# Shaping a minibinder for NosL

The target is NosL, a copper-binding lipoprotein from Stutzerimonas stutzeri. Its site combines loops bearing methionine and other hydrophobic side chains with neighboring helices that offer tryptophan, glutamate and glutamine.

Target sequence: CGEKEEVQQSLEPVAFHDSDECHVCGMIITDFPGPKGQAVEKRGVKKFCSTAEMLGWWLQPENRLLDAKLYVHDMGRSVWEKPDDGHLIDATSAYYVVGTSLKGAMGASLASFAEEQDAKALAGMHGGRVLRFEEIDQALLQEAASMQHGGMHDHAPNGAHNAHAGH

The binder has 77 residues and meets this surface mainly through four strands.

Starting sequence: GPEEELERVVRELLDYVKEEYGLDPELEYYAFPYTPERGPRAYVRIRVRNLIIYANIRLRDDSGRIYIKFYLFRLRR

The predicted pose of the binder on its target:
Amino acid sequence: CGEKEEVQQSLEPVAFHDSDECHVCGMIITDFPGPKGQAVEKRGVKKFCSTAEMLGWWLQPENRLLDAKLYVHDMGRSVWEKPDDGHLIDATSAYYVVGTSLKGAMGASLASFAEEQDAKALAGMHGGRVLRFEEIDQALLQEAASMQHGGMHDHAPNGAHNAHAGH
Amino acid sequence: GPEEELERVVRELLDYVKEEYGLDPELEYYAFPYTPERGPRAYVRIRVRNLIIYANIRLRDDSGRIYIKFYLFRLRR
Repeated sequence: CGEKEEVQQSLEPVAFHDSDECHVCGMIITDFPGPKGQAVEKRGVKKFCSTAEMLGWWLQPENRLLDAKLYVHDMGRSVWEKPDDGHLIDATSAYYVVGTSLKGAMGASLASFAEEQDAKALAGMHGGRVLRFEEIDQALLQEAASMQHGGMHDHAPNGAHNAHAGH
Repeated sequence: GPEEELERVVRELLDYVKEEYGLDPELEYYAFPYTPERGPRAYVRIRVRNLIIYANIRLRDDSGRIYIKFYLFRLRR
């Protein structure tokens, strides 16, 4: 058999630690279900508690000049409640499901997948439609966020269930 | 309690923006995660026309002052 695929770039994804805060909203990333995002640069990594927040961040004009590699969890190889950091994939090659009934951090969530068939399976079970990275713009992200909200309160006196409210 | 205080701060901010600038802010997400280590905080996502405001709001415990950290998204140029 032939040679292995070319070795990956030096911008490899990293694990999420339980003290990591979202670059955008400041929430503790691992307290919430659903796929997470990273932007890996040579000088550091920005971490995001949801794919929607990472994509919204990336779409800002000032961030398009960054020499960063974007990663999201492959939910075809993860469970929703606890995504697997061993399956972080190139965000620009991923399939996304928007409009699903599953909840992530900040409510809105775009489920991300390495394989189209896994994305279609989730859409069949939980609703939504499958998109590619290039089809995602700010208007779509805002529309998805608006559809999920309406007076959400997720605090309780003894350590709110906000991390579990994703179902 | 601090949860009620943070809810009031968020409501006052929204009312201020509405009254002083004639805008119509929409509160799209509101969370009160509580941990003893970090104290009471509110995390909000607010839409105002073509802006999305992510805010992390924390009470200063002995002075009544508040700390707010923002991140702004523009929906269009």

Every structure and binding effect here comes from computation, with nothing measured. Each round mutates the parent, meaning the best design so far.

## 1. What does Y43S+L75V do?

The variant scores level with the parent, which stays. Binder Tyr43 rests against target Gly26 and Met27; serine keeps Met27 and hydrogen-bonds to the Cys25 backbone. Shortening binder Leu75 to valine trades target Gln142 for Gln138. The binder shifts, and its new and lost contacts appear to balance.

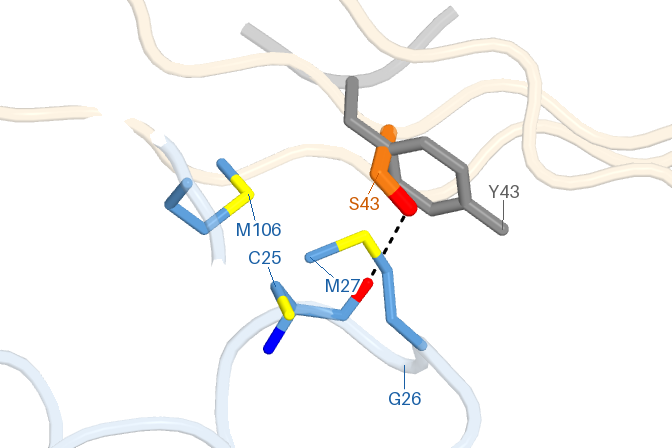
Y43S, with the old side chain gray, the new one orange, and target Cys25, Gly26, Met27 and Met106 blue. The close-ups each come from a single predicted structure, whose polar contacts are dashed; the text counts only contacts that most of the models share.

## 2. How does E3S+Y30S fare?

Predicted binding hardly changes, so neither mutation is kept. In the binder's first helix, Ser3 gives up glutamate's contact with target His155. On strand 1, Ser30 meets target Ala156, where tyrosine only grazed Met152 and Asp154. These contacts with the target's C-terminal tail seem interchangeable.

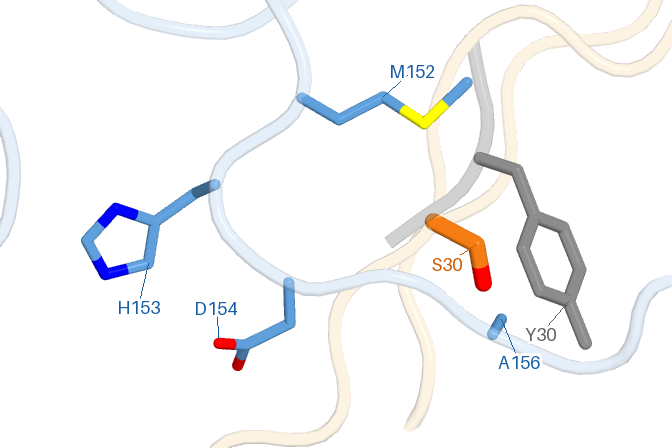
Y30S with target Met152, His153, Asp154 and Ala156.

## 3. What follows from Y30N+R47N?

The calculation shows no real preference, and the parent remains. Binder Asn30 hydrogen-bonds to the backbone of target Ala145, while Asn47 replaces arginine's packing against target Gln142 with a hydrogen bond to Ser146. The binder moves and sheds other contacts, which may offset the new bonds.

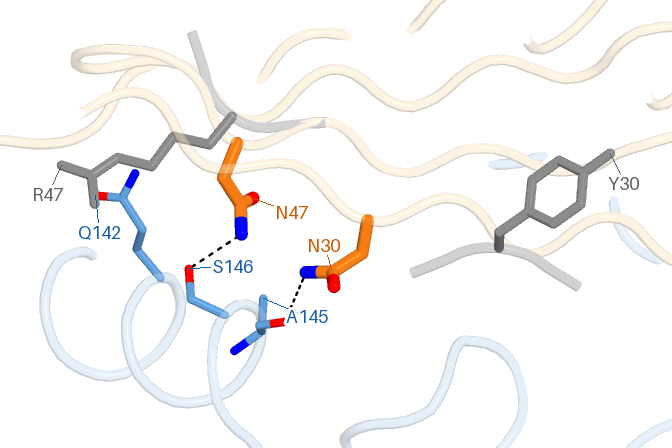
Y30N+R47N with target Gln142, Ala145 and Ser146, the old binder overlaid on the new pose.

## 4. Does V44Y+R74N matter?

There is no appreciable predicted gain or loss, and the pair is dropped. Binder position 44 only brushes target Met106 with either side chain. Binder Asn74 keeps the backbone hydrogen bond to target Gln60 but loses arginine's salt bridge with Glu62, suggesting that this charge pair is dispensable.

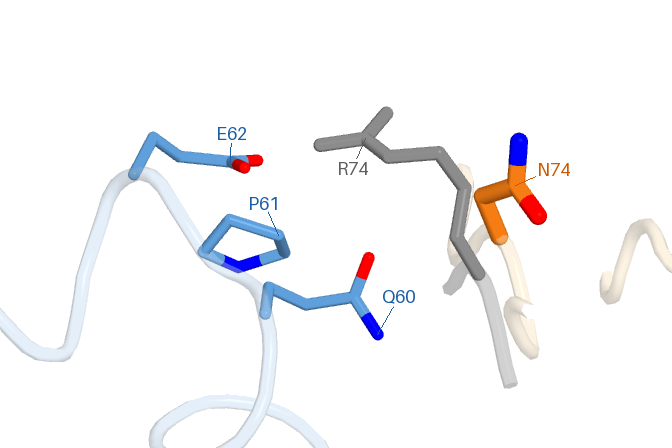
R74N with target Gln60, Pro61 and Glu62.

## 5. What comes of F32N+L75Y?

It scores about the same, leaving the starting design as parent. Binder position 32 makes no lasting target contact before or after. In a binder loop, the larger Tyr75 reaches target Gln138 as well as Gln142, but binder Arg45 loses its hydrogen bond to Gln142.

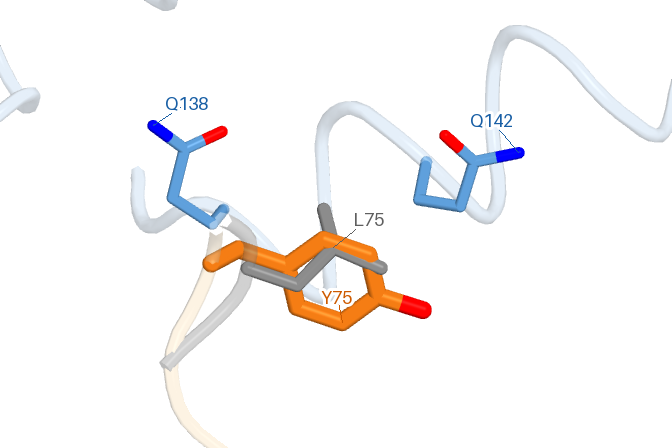
L75Y with target Gln138 and Gln142.

## 6. How does Y29W+Y30F compare?

The pair is predicted to strengthen binding and is carried forward. On strand 1, binder Tyr29 lay against target Met106, Gly107 and His149; tryptophan spans Met27, Phe32, Ala105 and Met106. Its broader ring plausibly suits the hydrophobic surface formed by these loops.

Binder Phe30 meets target His155. As the pose adjusts, binder Ala31 and Tyr43 reach target Phe32, and Tyr43 hydrogen-bonds to the backbone of target Ile28. Tryptophan is an appealing explanation, but neither mutation is tested alone.

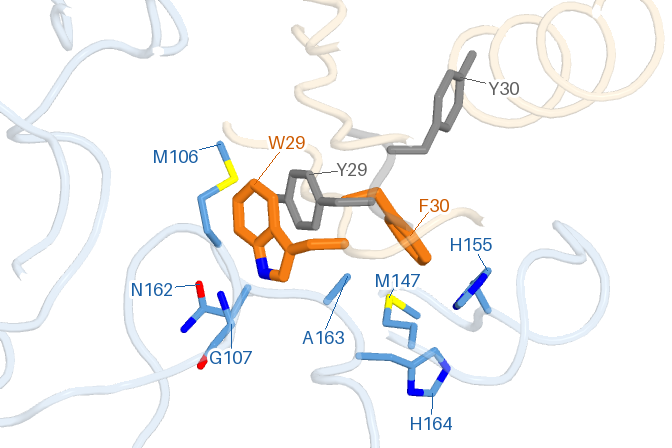
Y29W+Y30F with target residues including Met106, Gly107, Met147 and His155.

## 7. What happens with W29Y+N56L?

The result is a predicted loss, so the parent stays. Binder Tyr29 retains target Met27 and Met106 and bonds to His153, but leaves Phe32 and Ala105. On strand 3, binder Asn56 hydrogen-bonded to the backbone of target Cys25 and Gly26, which leucine's side chain cannot do. Either change could be responsible.

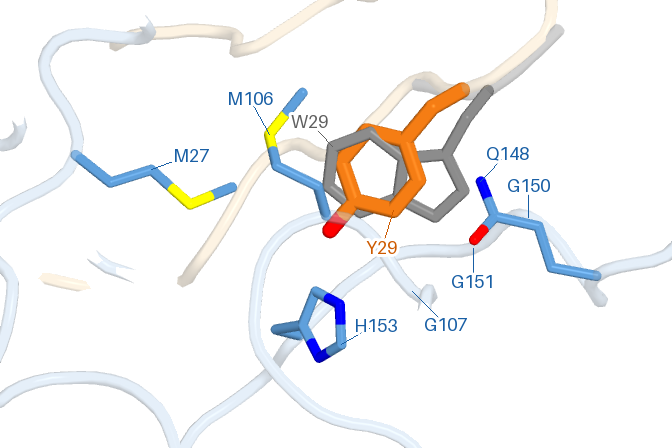
W29Y with target Met27, Met106, Gly107 and His153, the old binder overlaid on the new pose.

## 8. Where does W29Y+A31E land?

It scores below the parent and is set aside. Binder Tyr29 covers only target Met106 and Gly107, and the binder adopts a different pose. Binder Glu31 touches target Phe32 as alanine did, but brings a charge to an aromatic surface. That mismatch, the smaller ring, or both may explain the result.

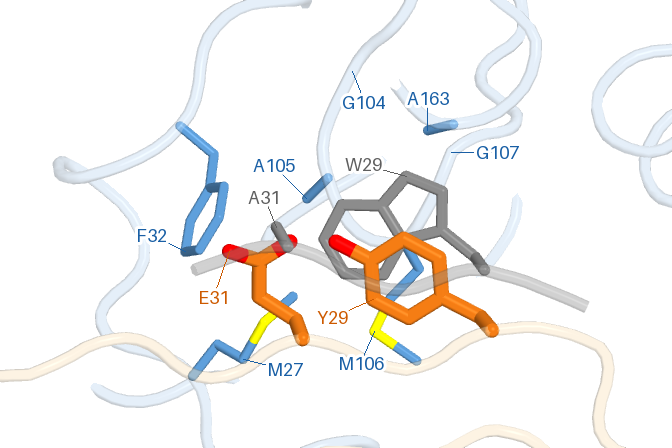
W29Y+A31E with target residues including Met27, Phe32, Ala105 and Met106.

## 9. What is the effect of N56Q+F73L?

The calculation disfavors it, and the parent holds. Binder Gln56 keeps an amide yet loses the backbone bonds to target Cys25 and Gly26, suggesting that length matters as well as polarity. On strand 4, binder Leu73 retains phenylalanine's contacts with target Trp57 and Gln60 but misses Val24. The two effects cannot be separated.

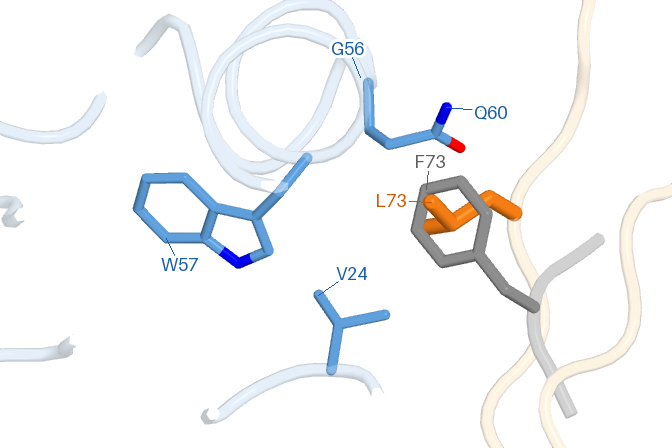
F73L with target Val24, Gly56, Trp57 and Gln60.

## 10. How does R11L+Y71T turn out?

A large predicted loss rules it out. Binder Tyr71 lay over target Cys25 and Gly26; the smaller threonine instead touches Val24 and bonds to its backbone. Binder position 11, previously without a stable partner, meets target Pro157. The pose shifts, and binder Arg45 and Tyr54 lose their polar links to target Glu53, so the damage may extend beyond the mutated positions.

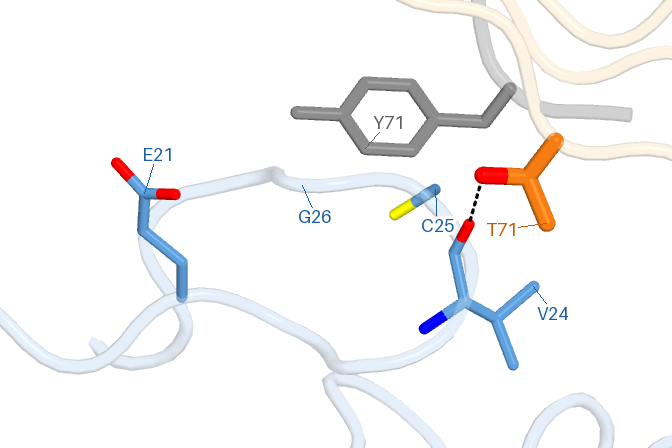
Y71T with target Glu21, Val24, Cys25 and Gly26.

## 11. What does E7I+E28I bring?

This variant scores far below the parent and is discarded. Binder Glu7 touched target Pro157, and binder Glu28 touched target Ser146. Both become branched hydrophobic residues, but the complex cannot be modelled reliably, so contacts offer no explanation.

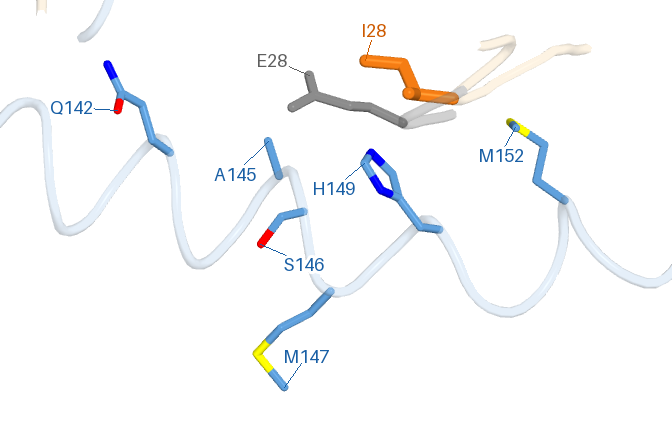
E28I with target residues including Gln142, Ala145 and Ser146.

## 12. Does E28D+F73R change the prediction?

Computed binding is essentially unchanged, and the parent is retained. Binder Asp28 leaves target Ser146 and bonds through its backbone to Asn162. Binder Arg73 gives up target Trp57 and Gln60, but still touches Val24 and hydrogen-bonds to the backbone of His23 and Val24. Those bonds may compensate for the lost aromatic packing.

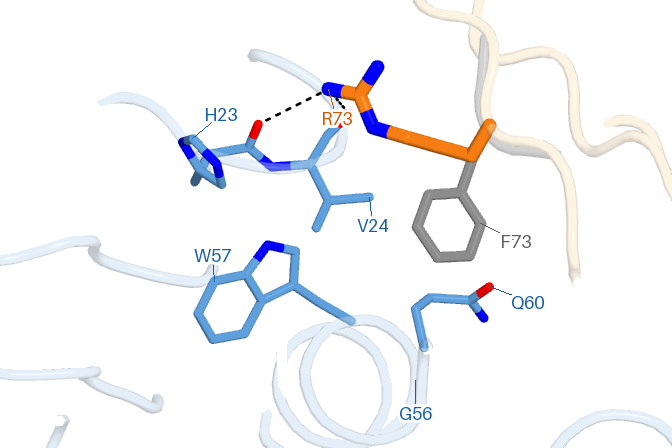
F73R with target His23, Val24, Gly56, Trp57 and Gln60.

## 13. How does L27F+R38H perform?

It is predicted to weaken binding and is not kept. Binder Leu27 scarcely reached the target, whereas phenylalanine engages the tail from Ala165 to His167. Binder His38 keeps target Ile28 but swaps arginine's salt bridge with Asp31 for a bond to the Asp18 backbone. Meanwhile binder Trp29 loses target Met27, Phe32 and Met106, for which tail contacts seem a poor substitute.

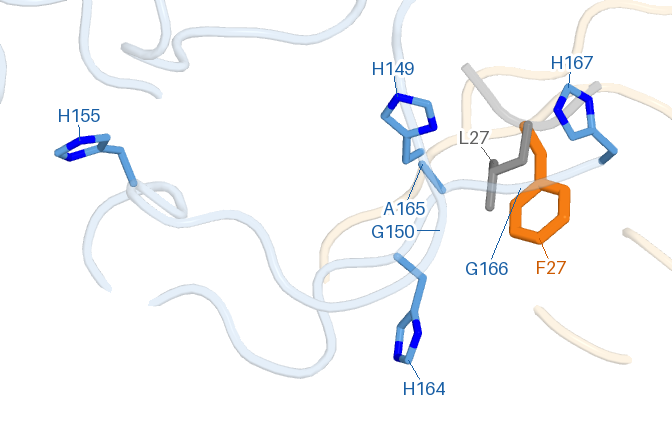
L27F with target residues including His149, Ala165, Gly166 and His167.

## 14. What results from V9W+E28M?

The pair gives a predicted loss, so the parent continues. Binder position 9, in the first helix, has no persistent target contact either way, while Met28 adds target Ala145 to Ser146. Binder Pro33 slips off target Phe32, but the contacts do not clearly explain the outcome.

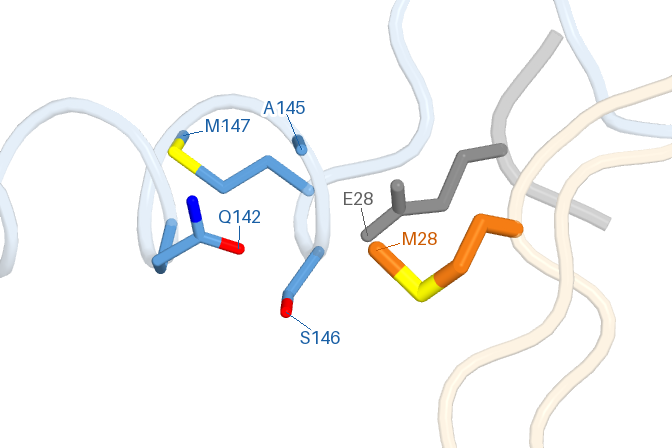
E28M with target Gln142, Ala145, Ser146 and Met147.

## 15. What about A31S+P33K?

It is strongly disfavored by the calculation and goes no further. Both binder positions still touch target Phe32, and Ser31 adds a hydrogen bond to target Asp154, while binder Tyr43 loses its bond to the target's Ile28 backbone. A hydroxyl and a charged side chain probably suit the phenyl ring less well than nonpolar alanine and proline.

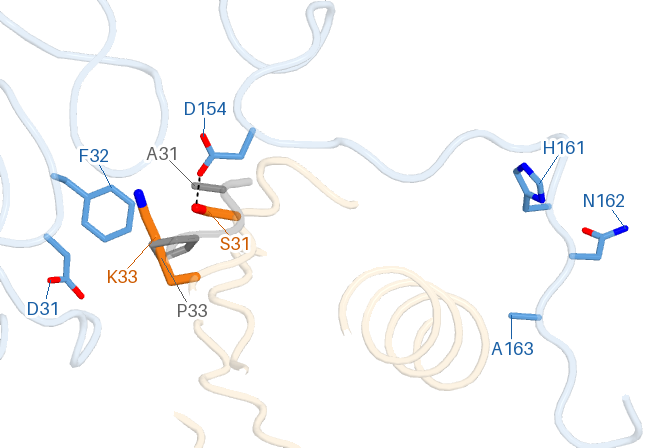
A31S+P33K with target residues including Asp31, Phe32 and Asp154.

## 16. Where does E28Q+R76Y stand?

It scores slightly above the parent and replaces it. Binder position 28 loses its charge and moves from target Ser146 to Ala145. Near the binder's end, Tyr76 keeps arginine's contact with target Pro61 and adds Glu62. A flat ring may cover that helical surface better, though either mutation could supply the small gain.

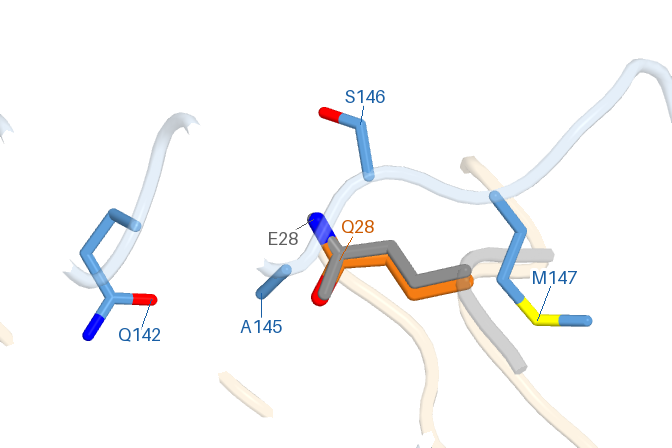
E28Q with target Gln142, Ala145, Ser146 and Met147.

## 17. What does D24E+P33V yield?

The outcome is a predicted gain, and both mutations are kept. Binder loop position 24 has no stable target contact with either acid. Binder Val33 meets target Phe32 as proline did; valine is also nonpolar and generally fits a strand better, which may help. Nearby, binder Tyr43 gains a hydrogen bond to target Asp31, while binder Arg38 exchanges its salt bridge with Asp31 for a bond to the target's Asp18 backbone. Neither mutation's share is isolated.

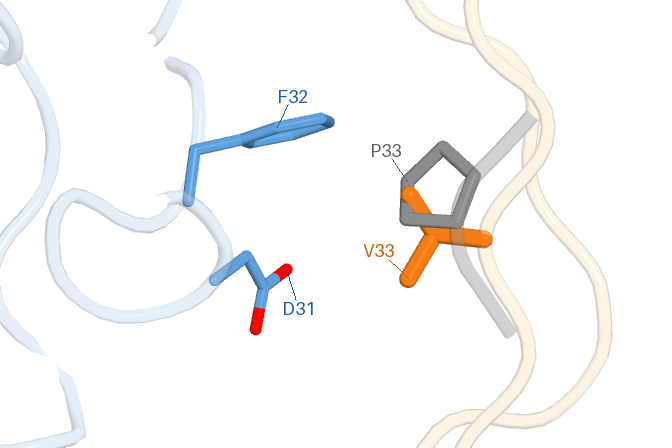
P33V with target Asp31 and Phe32.

## The resulting design

The best design carries D24E+E28Q+Y29W+Y30F+P33V+R76Y. It scores far above the start, and its interface is predicted with confidence.

Final sequence: GPEEELERVVRELLDYVKEEYGLEPELQWFAFVYTPERGPRAYVRIRVRNLIIYANIRLRDDSGRIYIKFYLFRLYR

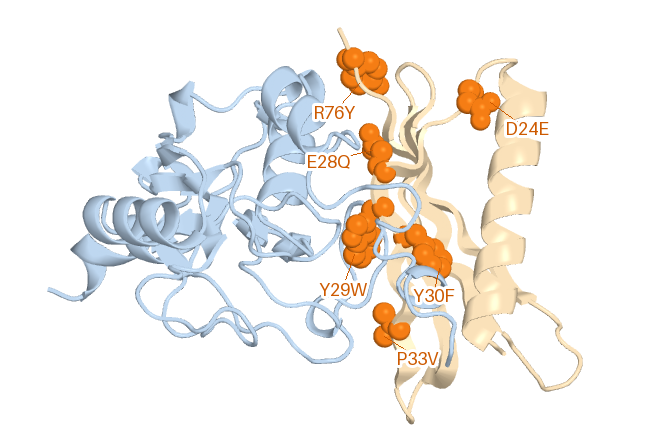
The final complex, with the target pale blue, the binder pale orange and side chains that differ from the start as orange spheres.

## What NosL wants from a binder

The predictions favor hydrophobic cover over target Met27, Phe32, Ala105 and Met106: tryptophan at binder position 29, with small nonpolar residues at 31 and 33 against Phe32. Beside target Cys25 and Gly26, they favor the short amide of binder Asn56 and the ring of Tyr71.

Polar contacts surround this center in the model, with binder Arg45 and Tyr54 engaging target Glu53, and binder Arg41 and Tyr43 engaging target Asp31. Binder position 73 accepts phenylalanine or arginine, both of which reach target Val24. At the edges, binder Gln28 and Tyr76 together are slightly favored.

The calculations disfavor variants that shrink binder Trp29 or Tyr71, replace Asn56, put polar side chains at 31 or 33, or make 28 hydrophobic. Extra contacts with the target's tail bring no dependable predicted gain. Because the mutations come in pairs, each preference for a single position remains an inference.